# Substitutions in a minibinder against RecF

The target was the DNA replication and repair protein RecF from Pseudomonadota: MLDGTLFHVEQGFLSQWKRYALAVRQRNSGLRRGILGSDRAWRQEIAETGTLLTQQRQAVAEKLAHELARLAPTLSDDLAGLEVVFRAGWDQKLSLFEALERNAESDSAQGFTQVGPHRADLRLMRDGVLAAEVLSRGQLKLALVALKLVQGVLIEEASSLPPLYLVDDLPAELDREHCARVCEQLGAGRQVILTAVDRAPLEACVGRETA

The starting minibinder had 94 residues: GKKKFGSFIGIIERKDADDRRAFFADAAKVAKERLKKYGIPKKRKVIVFTLSDKARAKLKKAFRKAIKDGELTEIVFLNDKDLLSDFRSDADYS

The site centred on two largely hydrophobic RecF strands. The binder's first strand paired with target residues Gln191 to Ala196, and its second with Leu164 to Asp168. Two binder helices contacted these target strands, while a long tail reached RecF's N-terminus.

All structures and effects described here are a model's predictions, plausible but untested by experiment. Each design was compared with its parent sequence, the best up to that point.

## I47W and L51M

Binder Ile47, in the second strand, lay against RecF Ile155, Pro163 and Tyr165, while Leu51, just beyond the strand, touched target Val145, Leu170, Glu173 and Leu174. Predicted binding of the double variant was far worse than the parent sequence's. The binder could no longer be placed reliably. Tryptophan may have been too bulky for the strand pairing, though neither substitution was tried alone.

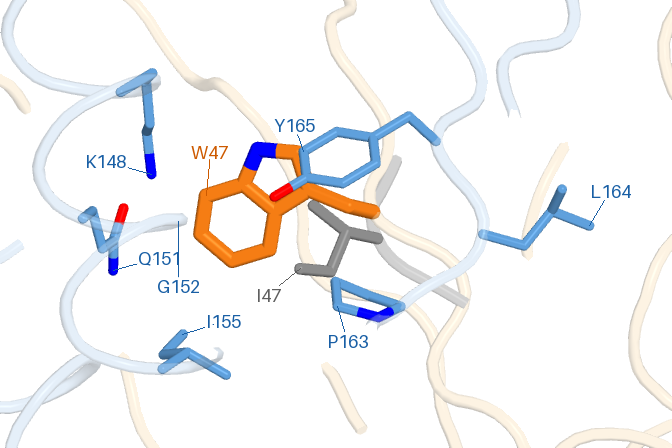
I47W, with the old side chain gray, the new one orange, and RecF residues including Ile155, Pro163 and Tyr165 blue. Throughout, dashed lines are the polar contacts of just the one model drawn; some don't hold up in repeat predictions, and the text doesn't count them.

## K45R

Binder Lys45 paired through its backbone with RecF Leu164. In the model, K45R tended to leave binding alone. Arginine kept that pairing and added hydrogen bonds to target Ser159 and the His8 backbone, apparently of little value.

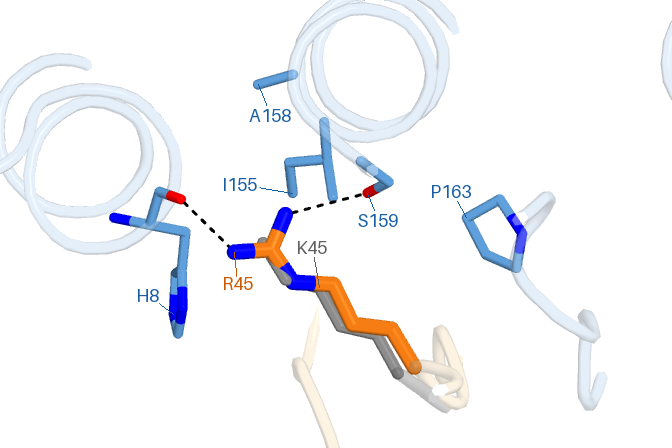
K45R near RecF His8, Ile155 and Ser159.

## A17F

Ala17, in the loop after the binder's first strand, touched RecF Val197. The A17F variant gained predicted affinity and became the parent sequence. Phenylalanine made no lasting target contact, and the small shifts elsewhere did not clearly explain the gain.

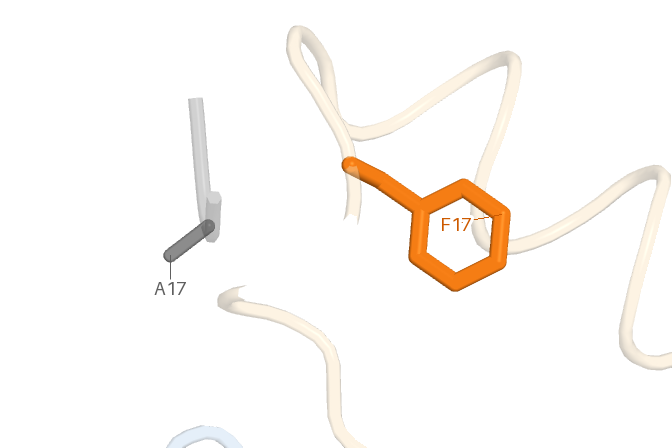
A17F, with the old binder overlaid on the new pose and no RecF residue close enough to draw.

## A31Y and L59K

Binder Ala31, in the first helix, grazed RecF Leu164 and Ile193, and Leu59, in the second, rested on target Asp168. For this pair, the prediction was weaker binding. Tyr31 contacted Leu164, and both Lys59 and binder Arg20 formed salt bridges with Asp168. Crowding by the ring or partial burial of charge may have outweighed these additions.

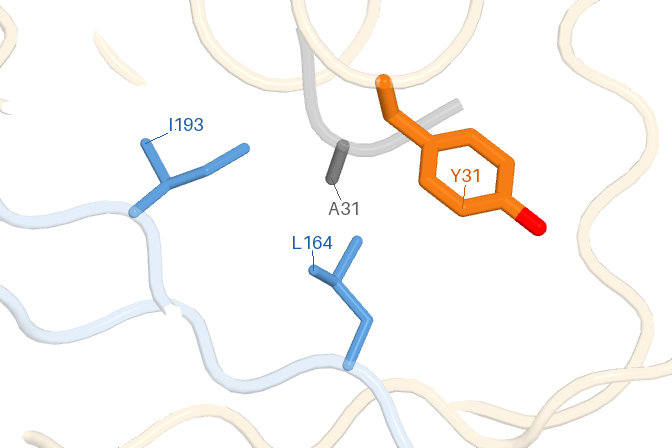
A31Y beside RecF Leu164 and Ile193.

## G10P

Gly10, in the binder's first strand, made backbone hydrogen bonds with RecF Val192 and Leu194. The model reported impaired binding for G10P. The bond to Val192 disappeared, which probably explains the loss, since proline has no amide hydrogen to donate to a neighbouring strand.

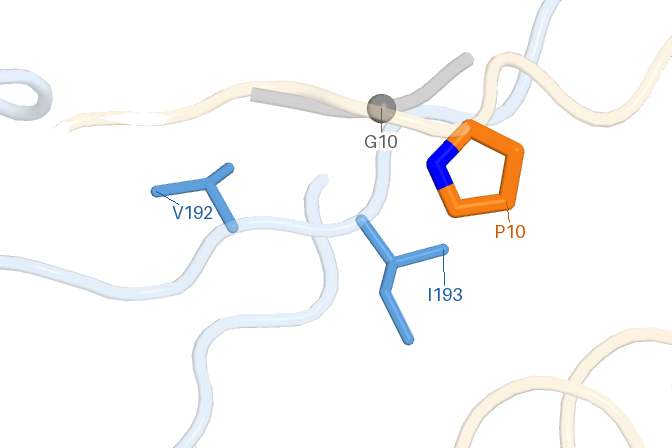
G10P beside RecF Val192 and Ile193.

## A27V

Ala27, in the binder's first helix, touched RecF Leu166. Set against the parent sequence, A27V was predicted to bind better and was carried forward. Valine reached target Thr195 as well, and binder Arg14, Lys15 and Val48 picked up contacts. A slightly larger hydrophobic group probably filled spare room between helix and sheet.

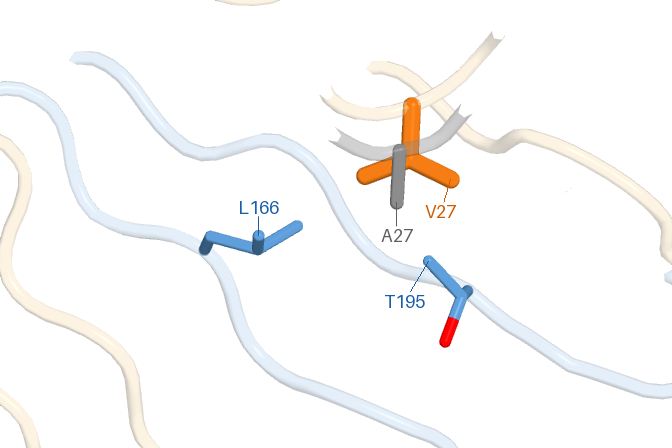
A27V with RecF Leu166 and Thr195.

## F23Q

Binder Phe23, a helical turn earlier, leaned on RecF Thr195. F23Q tended to leave modelled binding where it was. Glutamine held no stable target contact, suggesting that the ring's contribution was small or offset by shifts elsewhere.

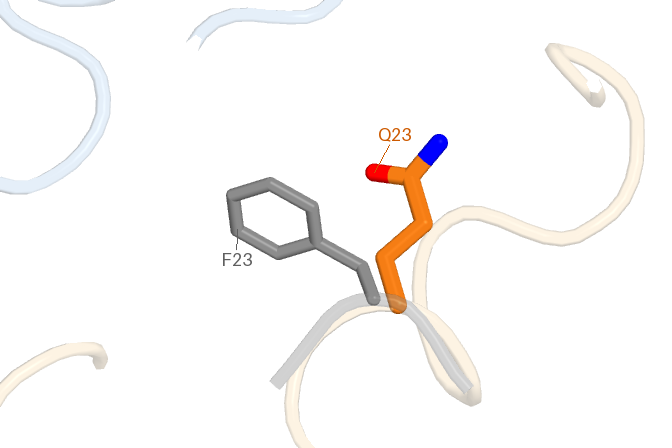
F23Q, with the old binder overlaid on the new pose and no RecF residue within drawing range.

## V46F and Y93D

Binder Val46, in the second strand, brushed RecF Leu164 and Leu166. In the tail, Tyr93 touched target Ala21 and His118 and hydrogen-bonded through its backbone to target Arg25. The variant lost predicted affinity. Phe46 engaged both leucines, but Asp93 made no lasting contact, and binder Phe8 lost its backbone bond to RecF Arg190. Either a disturbed sheet or a released tail could have been responsible.

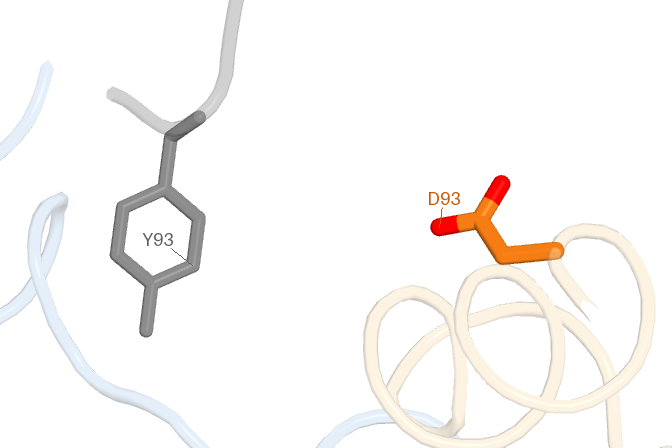
Y93D, with the old binder superposed on the new pose and no RecF residue near enough to show.

## F5Y

Binder Phe5, in the N-terminal loop, lay on RecF Leu161 and Pro162, with a backbone hydrogen bond to Gln191. The prediction for F5Y was unchanged binding. Tyrosine did not maintain these contacts, so they were probably dispensable.

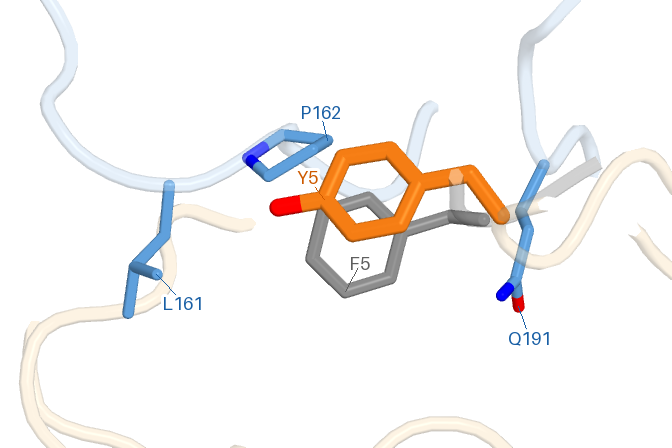
F5Y near RecF Leu161, Pro162 and Gln191.

## A91H

Ala91, in the binder's tail, only skimmed RecF His118 and Arg119. The model returned unaltered binding for A91H. Histidine found no consistent partner, as might be expected at the edge of an interface.

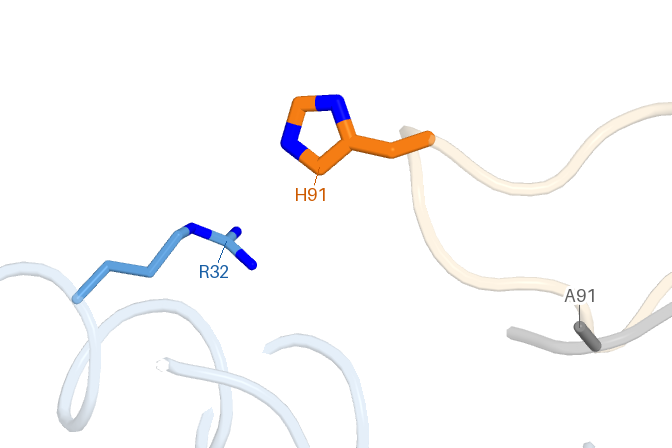
A91H near RecF Arg32, with the old binder overlaid on the new pose.

## R44W

Binder Arg44, just before the second strand, touched RecF Leu161 and hydrogen-bonded to Gln191 and the Pro162 backbone. Computed binding of R44W was equivalent to the parent sequence's. Tryptophan settled against target Pro162, Pro163 and Leu164, plausibly trading polar bonds for hydrophobic contact of similar worth.

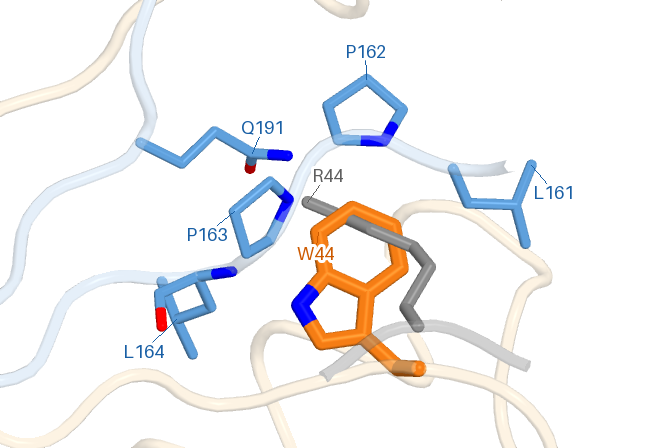
R44W with RecF Leu161 to Leu164 and Gln191.

## V30T and L51F

Binder Val30, in the first helix, scarcely reached RecF Ile193, and Leu51 by now contacted only target Glu173. Together, the substitutions tended to improve predicted binding, and both were kept. Thr30 remained marginal, whereas Phe51 spanned target Val145, Leu170 and Glu173, although binder Phe49 and Thr50 gave up some contacts. The ring's coverage of this partly hydrophobic patch is a plausible explanation, but a contribution from V30T could not be separated out.

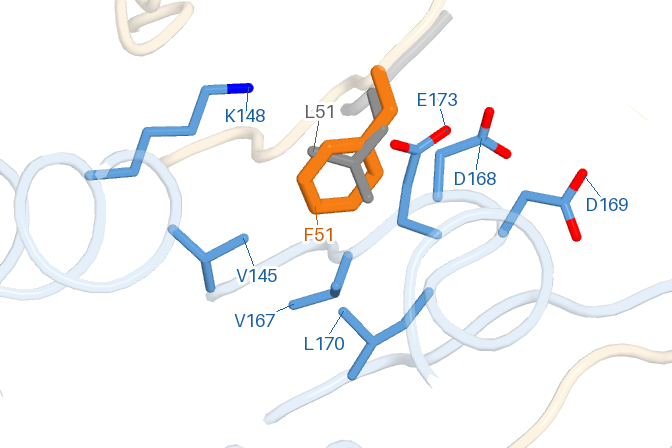
L51F among RecF residues including Val145, Leu170 and Glu173.

## L59Y and S94Q

Binder Leu59 rested on RecF Asp168, while the terminal Ser94 had no regular partner. The variant kept its predicted affinity. Tyr59 hydrogen-bonded to Asp168 and reached target Leu166, and the Gln94 backbone bonded to target Arg32. As with lysine earlier, a polar partner for Asp168 came with no net gain, perhaps because it had to displace water.

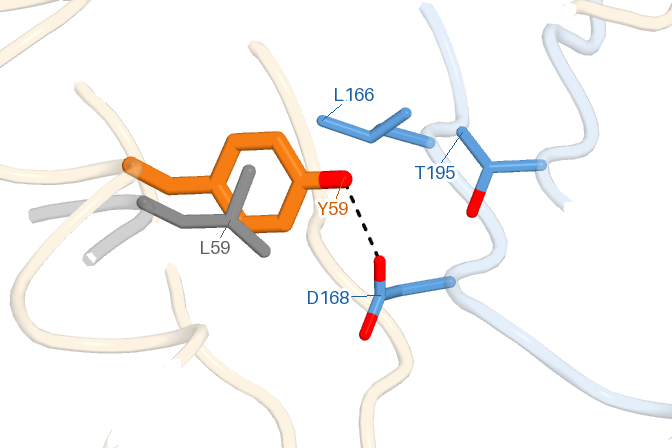
L59Y with RecF Leu166, Asp168 and Thr195.

## L35V and E74Q

Binder Leu35, in the first helix, touched RecF Leu164, and Glu74, in the third strand, hydrogen-bonded to target His8. Binding was predicted to be unchanged. Valine still reached Leu164, while glutamine let go of His8, suggesting that this bond mattered little.

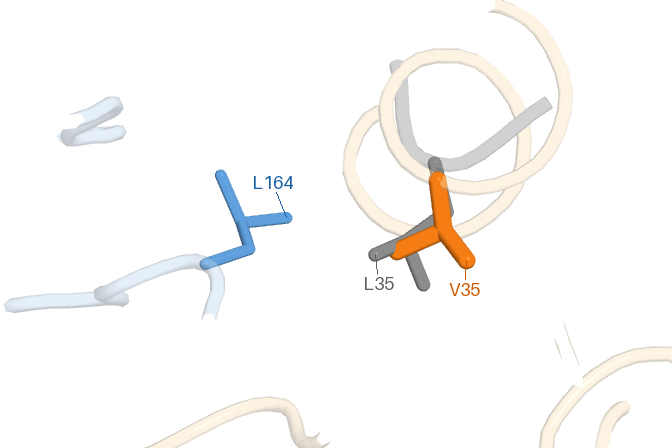
L35V beside RecF Leu164.

## R88F

Arg88, in the binder's tail, made glancing contact with RecF His118 and Ala120. The model showed unaltered binding for R88F. Phenylalanine nestled against target Val24, Arg25 and His118, but binder Phe5 and Ser7 lost contacts, possibly cancelling any benefit.

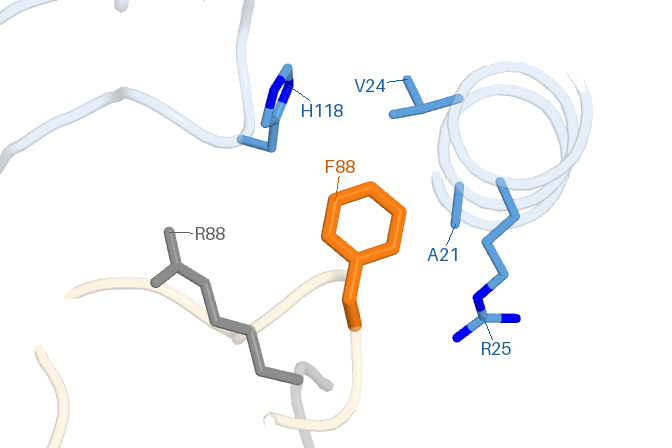
R88F near RecF Val24, Arg25 and His118, with the old binder overlaid on the new pose.

## Y38S and S85N

Binder Tyr38, in the first helix, touched RecF Gln191 and hydrogen-bonded to Glu209, while Ser85, in the tail, bonded to target Asp3. Compared with the parent sequence, predicted binding was about equal. Asn85 preserved the Asp3 bond and Ser38 lost touch with RecF, so the tyrosine seemed not to be essential.

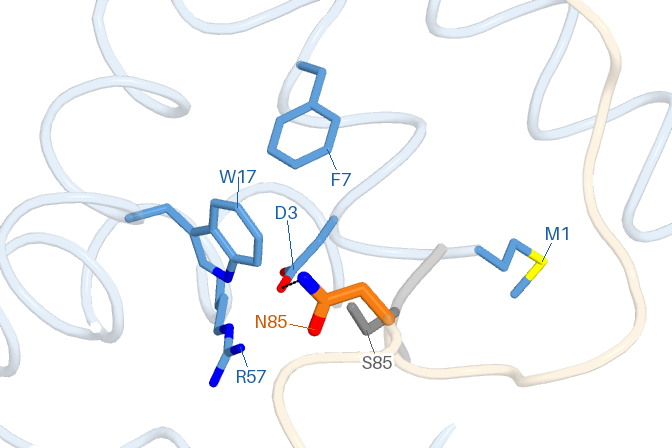
S85N with RecF residues including Met1, Asp3 and Phe7.

## What RecF wants from a binder

The best design carried A17F, A27V, V30T and L51F. It had a confidently modelled interface and was predicted to bind far better than the starting minibinder.

Its sequence was: GKKKFGSFIGIIERKDFDDRRAFFADVAKTAKERLKKYGIPKKRKVIVFTFSDKARAKLKKAFRKAIKDGELTEIVFLNDKDLLSDFRSDADYS

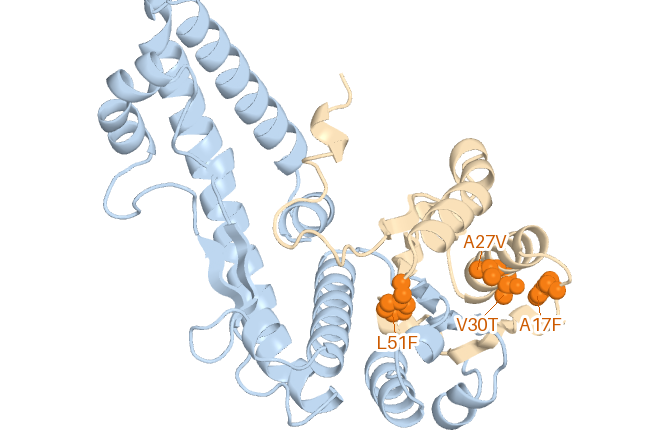
The final complex, with RecF pale blue, the binder pale orange and the side chains changed from the start as orange spheres.

The predictions favored a binder that pairs with both RecF strands. Binder Phe8, Gly10 and Ile12 supplied backbone bonds along one, and Lys45, Ile47 and Phe49 along the other, with largely hydrophobic side chains covering the adjacent surface. Around this core, the model preferred a compact hydrophobic valine at binder position 27, over RecF Leu166, and phenylalanine at 51, against target Val145 and Leu170, though the latter was tested only alongside Thr30. It also preferred phenylalanine at 17, for no evident reason.

The predictions argued against proline at binder position 10 and against the pairs that introduced large aromatics at 31, 46 or especially 47, although the accompanying substitutions may share the blame. Binder positions 5, 23, 38, 44, 74, 88 and 91 were among those that tolerated change, and extra hydrogen bonds or salt bridges were no guarantee of better predicted binding.